# A nanobody against bleomycin resistance protein

The starting design is a 124-residue nanobody that sits against a set of β-strands on its target, bleomycin resistance protein. All structures and binding changes here are computed predictions, not laboratory measurements.

Target sequence: MRFKAGLVVPVLRVFDLVKAHEFYVGYLGFTVDWEHRFDGEGPVYQQVSRGSLVLHLSEHHGDGTPGTLVYVYAKGVRDLHAELAGKDYPYLNPGIGPSAGAESGGACLELRDPFGNTLRIDERED

Starting nanobody: QVQLQESGGGLVQAGGSLRLSCAASGRDFDISGMGWFRQAPGKEREFVAAILWIFDAKYDADSVKGRFAISRDNAKNTVYLQMNSLKPEDTAVYYCAAASPAKPFNTLAGYAYWGQGTQVTVSS

Predicted complex (target, then binder):
């Protein structure tokens, strides 16, 4: 059987679920899909998503490295930027820059969470 | 493609038990788990329970917590819903469903494949 990958999900290290939810859910509009604690106690492991963008947020030591950058090909980056500008999130006011694909004329938005993880959301045609 | 077939429904007196089975056939490696929903006459289909392949994580709706238990066979062909201490308000058609990734496990949109349903009737 040929190797075939399915959905790829980045696992991001977080240190404070309240701050994580303020950023990912309140600010970025992600939905918490599920949450798991091994044995009902201890560190949390969550899946969050917005559309096809799926992340795991982990309090577990050894899951992910703080400062991870996730590169996301997207559409509607200017609309997202406008949405974020209308929110009361006091720790971030991101600017918008040119896409890495200069021929496309698209926009790019970098969003840094409270733990140093970065989403680089780059507008691509097709 | 995945095809789902429920069984084990029927008529039972309040306080009784039933065990529902959901047999899955076909393949789709993107499926992330399985769940049970139910629909009473004139009501919307509502979440009952789910089991996700990751960590074997199990979830129950508050209305059935402590009374229903979801499980799966190690062969991974069949998922079960053990229903204990049944009440007349549990009367509904019960549907098995296969979960999509990237969606909440407790919403209809979280599921890509659905069974035909099996009737559970709880008499007083």
């Amino acid at each position: 059987m040929r190797f075939k990958a399915g959905l790829v999900v980045p696992v991001l290290r977080v240190f404070d679920l309240v701050k994580a939810h303020e950023f990912y859910v309140g600010y970025l509009g992600f939905t918490v899909d599920w949450e798991h604690r091994f044995d009902g106690e201890g560190p949390v492991y969550q899946q969050v998503s917005r559309g096809s963008l799926v992340l795991h947020l982990s309090e577990h030591h050894g899951d992910g490295t703080p400062g991870t950058l996730v590169y996301v090909y997207a559409k509607g980056v200017r609309d997202l930027h406008a949405e974020l500008a209308g929110k009361d999130y006091p720790y971030l006011n991101p600017g918008i820059g040119p896409s890495a694909g200069a021929e496309s004329g698209g926009a790019c938005l970098e969003l840094r969470d409270p733990f140093g993880n970065t989403l680089r959301i780059d507008e691509r045609e097709d | 493609q995945v095809q789902l077939q429920e069984s084990g429904g029927g008529l039972v007196q309040a306080g009784g038990s039933l065990r529902l089975s959901c047999a899955a056939s076909g393949r789709d490696f993107d499926i992330s788990g399985m769940g049970w929903f139910r629909q009473a006459p004139g009501k919307e289909r509502e979440f009952v329970a789910a089991i996700l392949w990751i960590f074997d994580a199990k979830y129950d709706a508050d209305s059935v917590k402590g009374r229903f238990a979801i499980s799966r066979d190690n062969a991974k062909n069949t998922v079960y819903l053990q229903m204990n201490s049944l009440k007349p308000e549990d009367t509904a058609v019960y549907y098995c469903a296969a979960a999509s990734p990237a969606k909440p496990f407790n919403t209809l949109a979280g599921y890509a494949y659905w069974g035909q349903g099996t009737q559970v009737t709880v008499s007083s």

Numbering runs sequentially along each chain, with no antibody scheme. In the nanobody's CDR2 loop, Leu52, Ile54 and Phe55 gather around the target's Trp34. Phe55 also reaches the target's His36, Phe38 and Tyr45, while Ala57 rests on His36 and Tyr59 hydrogen-bonds to the backbone of Glu35.

In CDR3, Pro101, Pro104 and Phe105 lie against the target's Leu7, Asp33 and Trp34, respectively, and the backbone of Ala102 hydrogen-bonds to the target's Ser49. CDR1 meets the target's Lys4 through Phe29.

Each candidate mutates the baseline, the best nanobody so far, and is compared with it.

## CDR1 and the target's N-terminus

The first candidate has tryptophan in place of Phe29, and predicted affinity is about the same. Phenylalanine lies against the target's Lys4, whereas the larger indole meets Met1. The nanobody's Pro104 also picks up the target's Thr31. Trading one nonpolar contact for another seems to bring no net benefit, so the baseline stays.

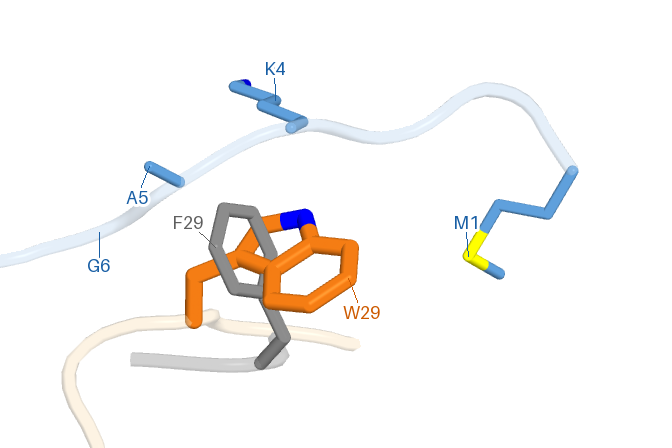
Tryptophan in place of Phe29, with the old side chain gray, the new one orange, and the target's Met1, Lys4, Ala5 and Gly6 blue. These views use one predicted model apiece and draw its polar contacts as dashes; the text follows the consensus of the predictions, so the two can differ.

The next has leucine in place of Asp30, tyrosine in place of Ile54 and histidine in place of Tyr59, and scores far below the baseline. Asp30 only grazes the target, but the other mutations replace residues that engage Trp34 and Glu35. No reliable binding pose emerges, so the loss cannot be traced to a particular mutation.

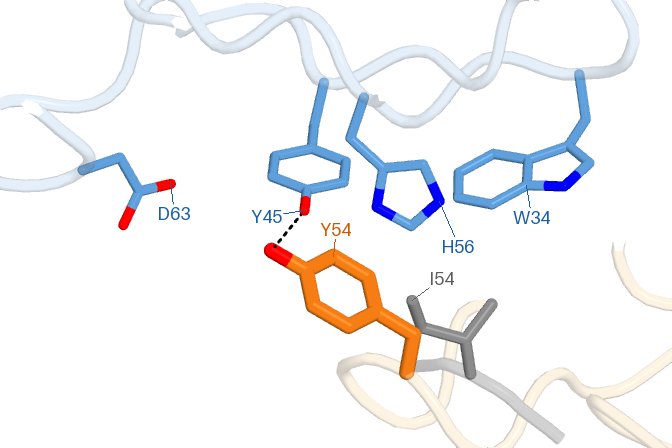
Tyrosine in place of Ile54, with the target's Trp34, Tyr45, His56 and Asp63.

## The strand bearing Trp34 and His36

Histidine in place of Tyr59, together with proline in place of Phe105, is predicted to boost binding. His59 gives up tyrosine's hydrogen bond to the target's Glu35 backbone and leans on Trp34. Pro105 keeps the Trp34 contact with a smaller, more rigid ring, while Ala102 loses its bond to the target's Ser49. Compact rings may fit better around the indole, though this candidate cannot separate the two mutations. Both enter the baseline.

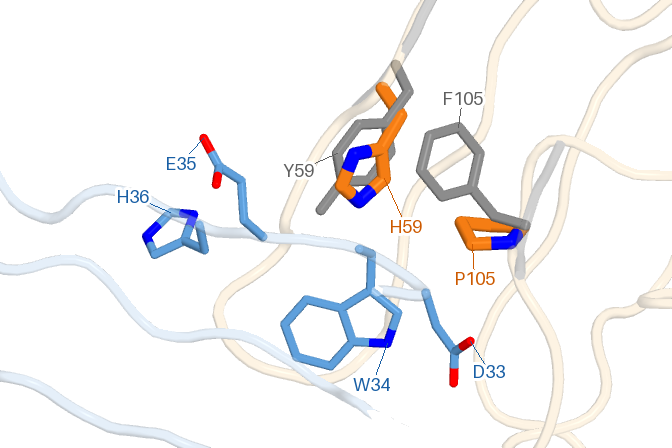
Histidine in place of Tyr59 and proline in place of Phe105, beside the target's Asp33, Trp34, Glu35 and His36.

With serine in place of Ala57, predicted affinity is higher. Serine keeps alanine's packing against the target's His36 and adds a hydrogen bond to it. The hydroxyl probably helps by giving the histidine a polar partner with little added bulk. Ser57 is carried forward.

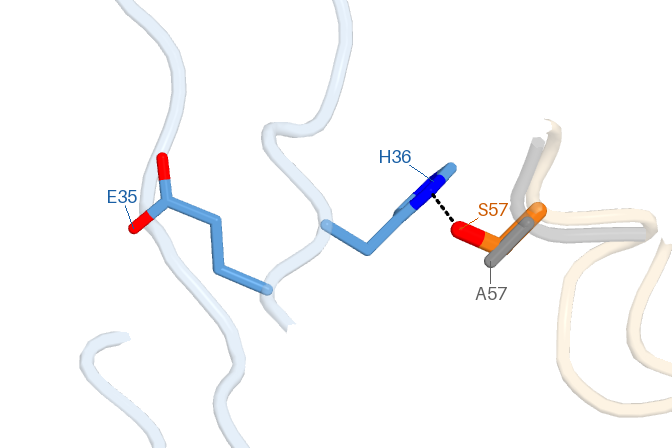
Serine in place of Ala57, beside the target's Glu35 and His36.

A candidate with tyrosine in place of Asp30, isoleucine in place of Leu52 and alanine in place of Pro105 scores far below the baseline. Asp30 is peripheral, but Leu52 and Pro105 both press on the target's Trp34. Altering both may weaken that grip, although the new pose is too uncertain to confirm it.

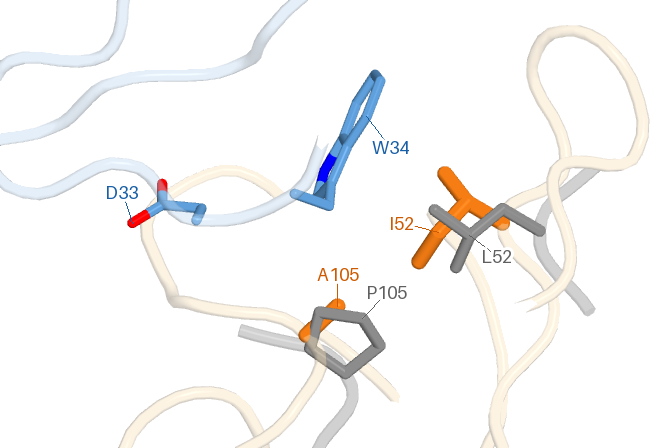
Alanine in place of Pro105 and isoleucine in place of Leu52, near the target's Asp33 and Trp34.

Tyrosine in place of Leu52, on its own, is predicted to diminish binding sharply. Leucine fits against the target's Trp34, while the tyrosine variant finds no convincing position on the target. A long, rigid ring may not suit the space that leucine fills.

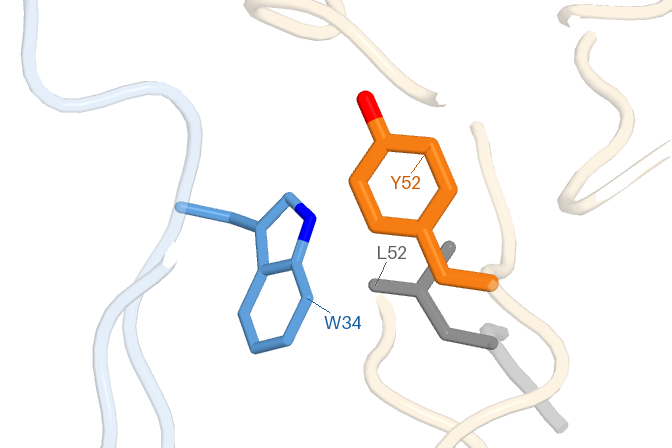
Tyrosine in place of Leu52, near the target's Trp34.

## The aromatic patch and the surrounding rim

With methionine in place of Phe55, predicted affinity is much lower. Both side chains touch the target's His36, Phe38 and Tyr45, so the contacts alone do not explain the drop. A flat ring plausibly nests among these aromatics better than a flexible chain does. Touching the same residues need not mean fitting them equally well.

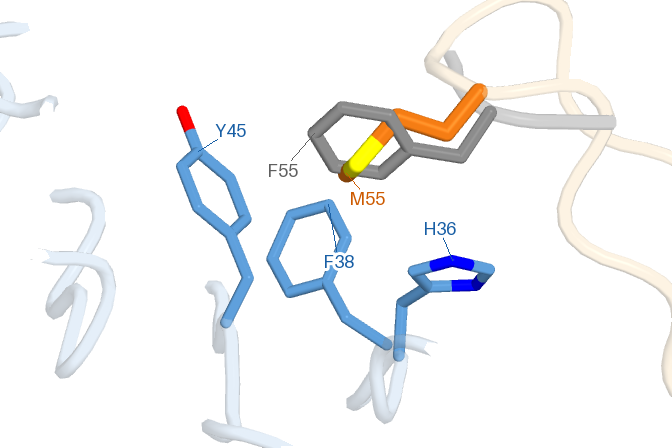
Methionine in place of Phe55, among the target's His36, Phe38 and Tyr45.

Combining lysine in place of Arg27, tyrosine in place of Asp30 and methionine in place of Phe55 scores far below the baseline. Arg27 normally rests on the target's Met1, and Asp30 skims Gly6, but this variant has no dependable pose. Met55 is costly alone and could account for the result, leaving the CDR1 mutations unjudged.

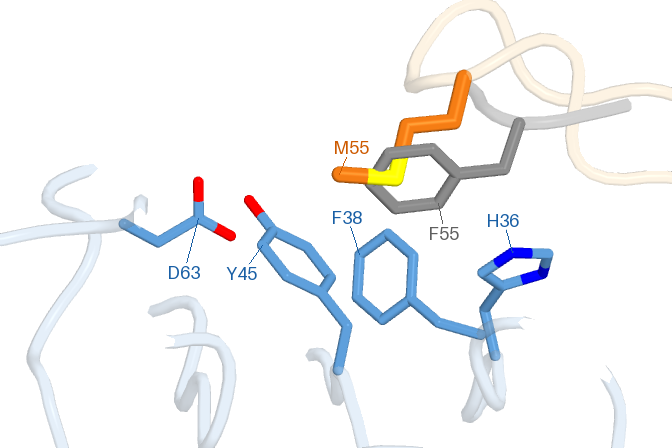
Methionine in place of Phe55, with the target's His36, Phe38, Tyr45 and Asp63.

Next come isoleucine in place of Phe29, isoleucine in place of Leu52 and tyrosine in place of His59. Predicted affinity is far lower. Ile29 loses phenylalanine's hold on the target's Lys4, Ala5 and Gly6, while Ile52 still meets Trp34 and Tyr59 regains its bond to the Glu35 backbone.

Elsewhere, the nanobody's Ser57 and Pro105 lose their packing on the target's His36 and Trp34, and Phe55 gains Trp34. The backbone bond to the target's Gln47 passes from Pro101 to Ala102, and Lys103 bonds to the target's Ser49. The new hydrogen bonds apparently do not compensate for the disturbed packing.

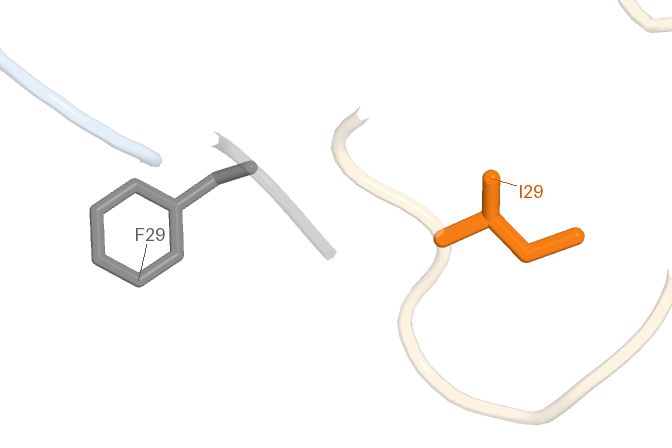
Isoleucine in place of Phe29, with the old nanobody laid onto the new pose and no target residue close enough to draw.

Histidine in place of Phe29, paired with tyrosine in place of Ser57, is predicted to diminish binding greatly. No trustworthy pose remains to compare with the old contacts at the target's N-terminus and His36. Tyrosine could crowd a spot where little serine fits, but His29 may also contribute.

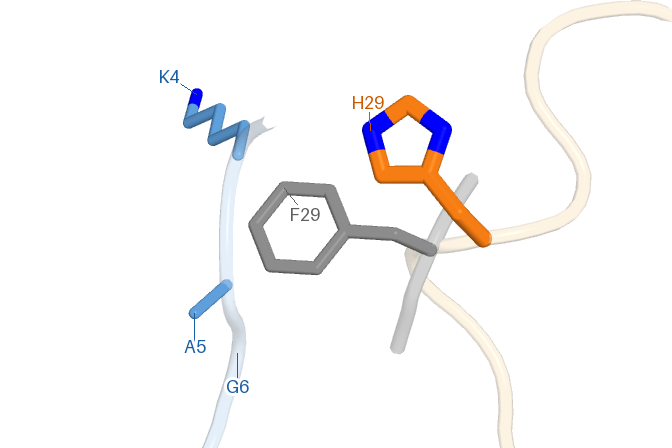
Histidine in place of Phe29, with the target's Lys4, Ala5 and Gly6.

With tyrosine in place of Phe29 and lysine in place of His59, the candidate scores far below the baseline. In the baseline, Phe29 covers the target's Lys4 to Gly6, and His59 only brushes Trp34 and Glu35. The variant's placement is uncertain, so it is unclear whether the added hydroxyl or the long, charged lysine matters more.

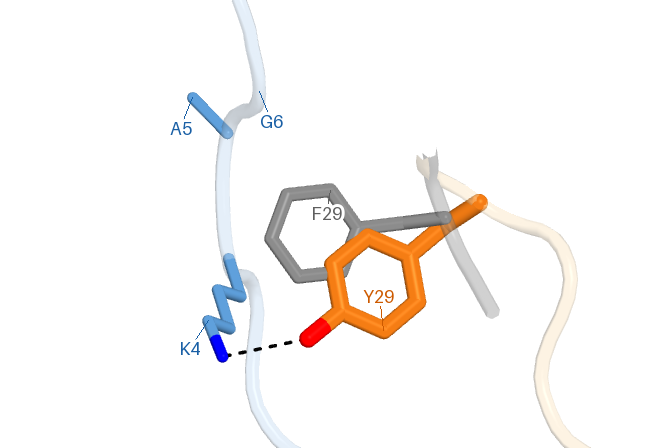
Tyrosine in place of Phe29, with the target's Lys4, Ala5 and Gly6.

## Where CDR2 and CDR3 meet the strands

Proline in place of Phe29 and tyrosine in place of Pro105 give lower predicted affinity. Pro29 retains only the target's Gly6, and Tyr105 still lies on Trp34. The nanobody gains hydrogen bonds from Asp30 to the target's Leu7 backbone and from Ala102's backbone to Ser49. These may be outweighed by reduced CDR1 packing or by the bulkier ring at 105.

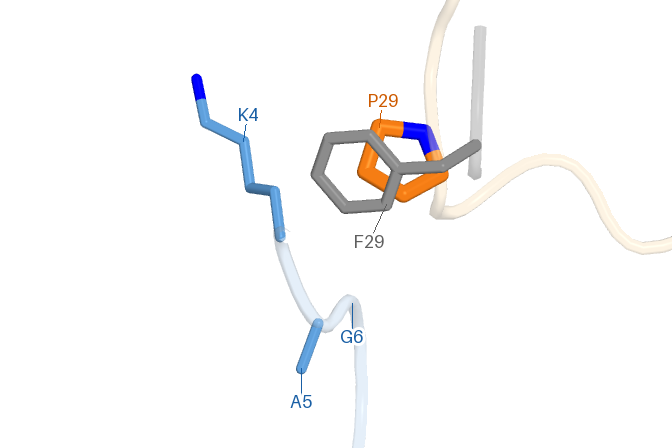
Proline in place of Phe29, beside the target's Lys4, Ala5 and Gly6.

Methionine in place of Leu52 is predicted to diminish binding steeply. Leucine sits firmly on the target's Trp34, whereas methionine hardly reaches it. Since tyrosine also fares badly here, the position seems to need leucine's branched shape, and hydrophobicity alone is not enough.

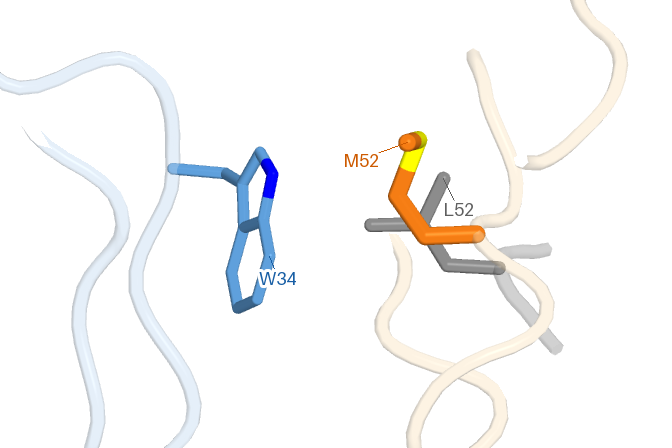
Methionine in place of Leu52, near the target's Trp34.

A candidate with alanine in place of Ser57, isoleucine in place of Pro101 and arginine in place of Pro104 has much lower predicted affinity. Ala57 loses the hydrogen bond to the target's His36 and most of the packing. Ile101 keeps the target's Leu7 but loses the backbone bond to Gln47, and Arg104 merely skims the Asp33 that proline rested on.

The nanobody's Asp28 gains a salt bridge to the target's Lys4, Ala102's backbone bonds to Trp34, and Lys103 meets Asp33, while Phe29 slips off Ala5 and Gly6. Removing both prolines may loosen CDR3, adding to the expected cost of losing serine.

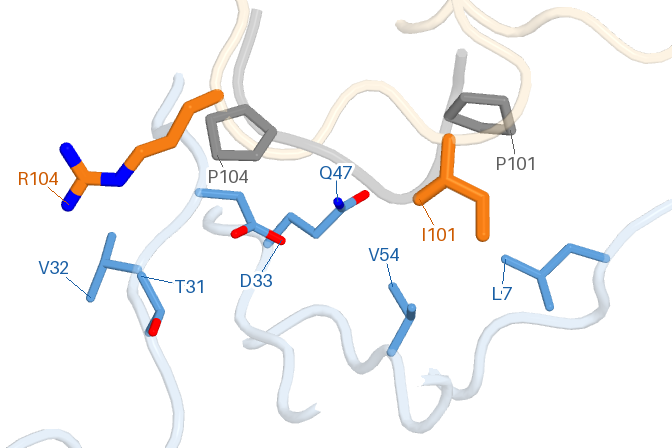
Isoleucine in place of Pro101 and arginine in place of Pro104, with the target's Leu7, Thr31, Val32, Asp33, Gln47 and Val54.

Tyrosine in place of Arg27 and aspartate in place of Ala102 leave predicted affinity essentially unchanged. Tyr27 rests on the target's Met1 as arginine does. Asp102, like alanine, makes only glancing contact with the target's Leu7, Asp33, Gln47, Ser49 and Val54. Both positions appear tolerant, and neither mutation is kept.

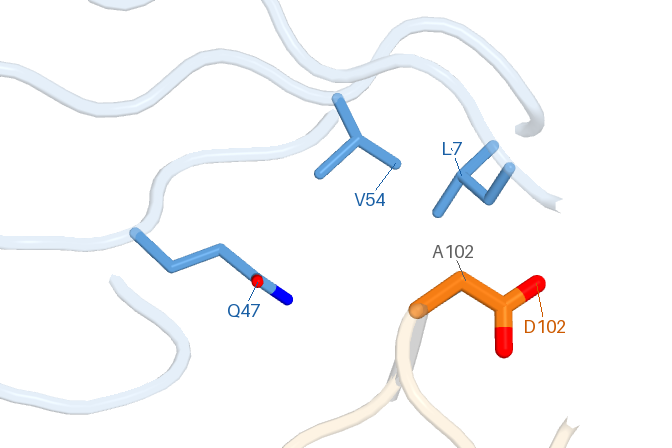
Aspartate in place of Ala102, near the target's Leu7, Gln47 and Val54.

Phenylalanine in place of Pro105 scores below the baseline. Both residues contact the target's Trp34, but this single reversal shows that the predictions prefer proline in this background. Its compactness or its restraint on the loop backbone may be the reason, which also fits the tyrosine result.

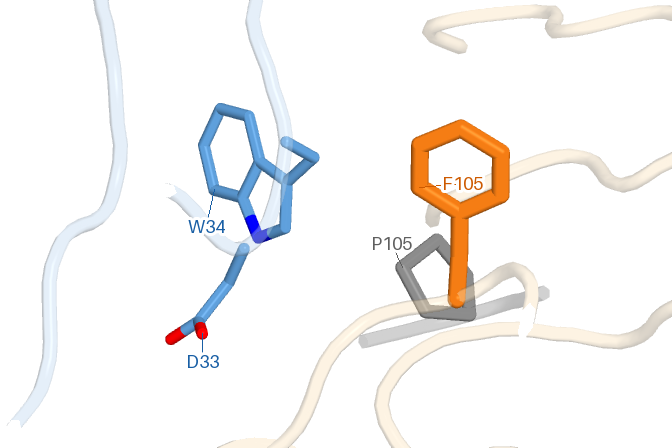
Phenylalanine in place of Pro105, beside the target's Asp33 and Trp34.

With tyrosine in place of Phe29, leucine in place of Ile54 and glycine in place of Ala102, predicted affinity is higher. Tyr29 makes no lasting target contact, and Leu54 keeps isoleucine's contacts with the target's Trp34 and Tyr45. Gly102 takes over from Pro101 in making a backbone hydrogen bond to the target's Gln47.

Leucine may fit the aromatics more snugly, or glycine may let the backbone settle, but neither effect is isolated. All three mutations join the baseline. That Tyr29 is tolerated here casts suspicion on Lys59 in their earlier pairing.

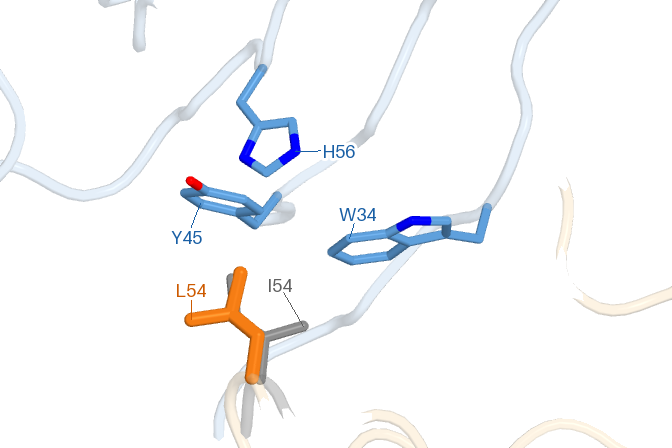
Leucine in place of Ile54, with the target's Trp34, Tyr45 and His56.

Aspartate in place of Ser57, with glycine in place of Pro101, is predicted to diminish binding severely. The mutations replace partners of the target's His36 and Leu7, and no credible pose results. Aspartate brings negative charge near the target's Glu35, while a second consecutive glycine may leave CDR3 too floppy. Either could be responsible, and the baseline stands.

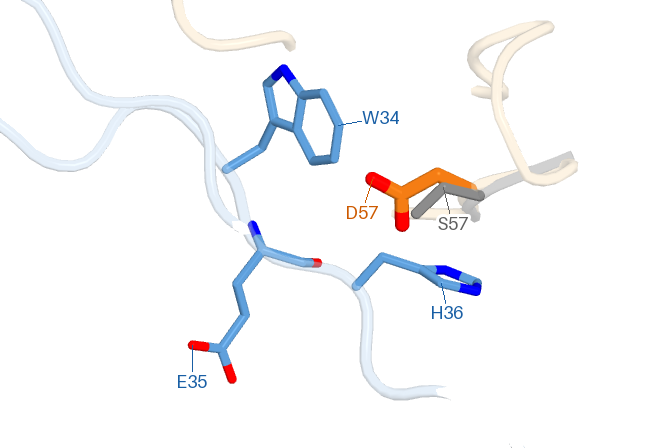
Aspartate in place of Ser57, with the variant laid onto the earlier design's pose beside the target's Trp34, Glu35 and His36.

## The whole interface

The best design carries Tyr29, Leu54, Ser57, His59, Gly102 and Pro105. Its interface is modelled with confidence, and its predicted affinity is far higher than the starting design's.

Final nanobody: QVQLQESGGGLVQAGGSLRLSCAASGRDYDISGMGWFRQAPGKEREFVAAILWLFDSKHDADSVKGRFAISRDNAKNTVYLQMNSLKPEDTAVYYCAAASPGKPPNTLAGYAYWGQGTQVTVSS

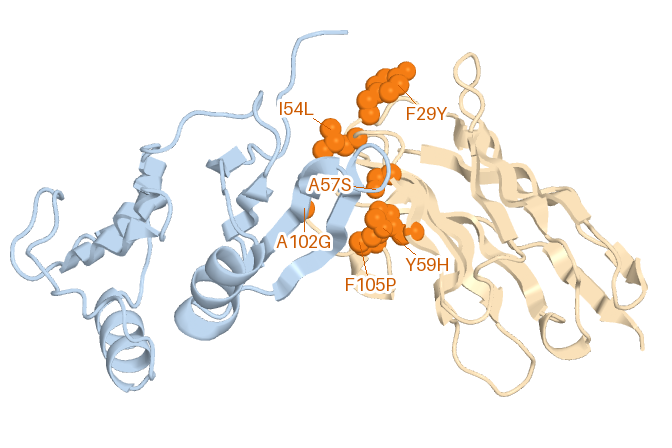
The final complex, with the target pale blue, the nanobody pale orange and the side chains that differ from the start as orange spheres.

The predictions favor a binder that surrounds the target's Trp34 with compact side chains: leucines at 52 and 54, histidine at 59 and proline at 105. They also favor phenylalanine at 55 against the target's His36, Phe38 and Tyr45, and a small hydrogen-bonding serine at 57 beside His36. Single mutations support Leu52, Phe55, Ser57 and Pro105, whereas Leu54 and His59 are supported only in combinations.

In CDR3, the favored arrangement keeps Pro101 on the target's Leu7 and Pro104 on Asp33, with the backbone of Gly102 bonded to Gln47. CDR1 appears more forgiving: Arg27 rests on the target's Met1, but position 29 need not hold a contact.

The predictions argue against tyrosine or methionine at 52, methionine at 55 and large aromatics at 105. With less certainty, they discourage bulk or negative charge at 57, lysine at 59 and removal of Pro101 or Pro104. Extra polar contacts at the rim do not appear to make up for a poorer fit around the target's Trp34 and His36.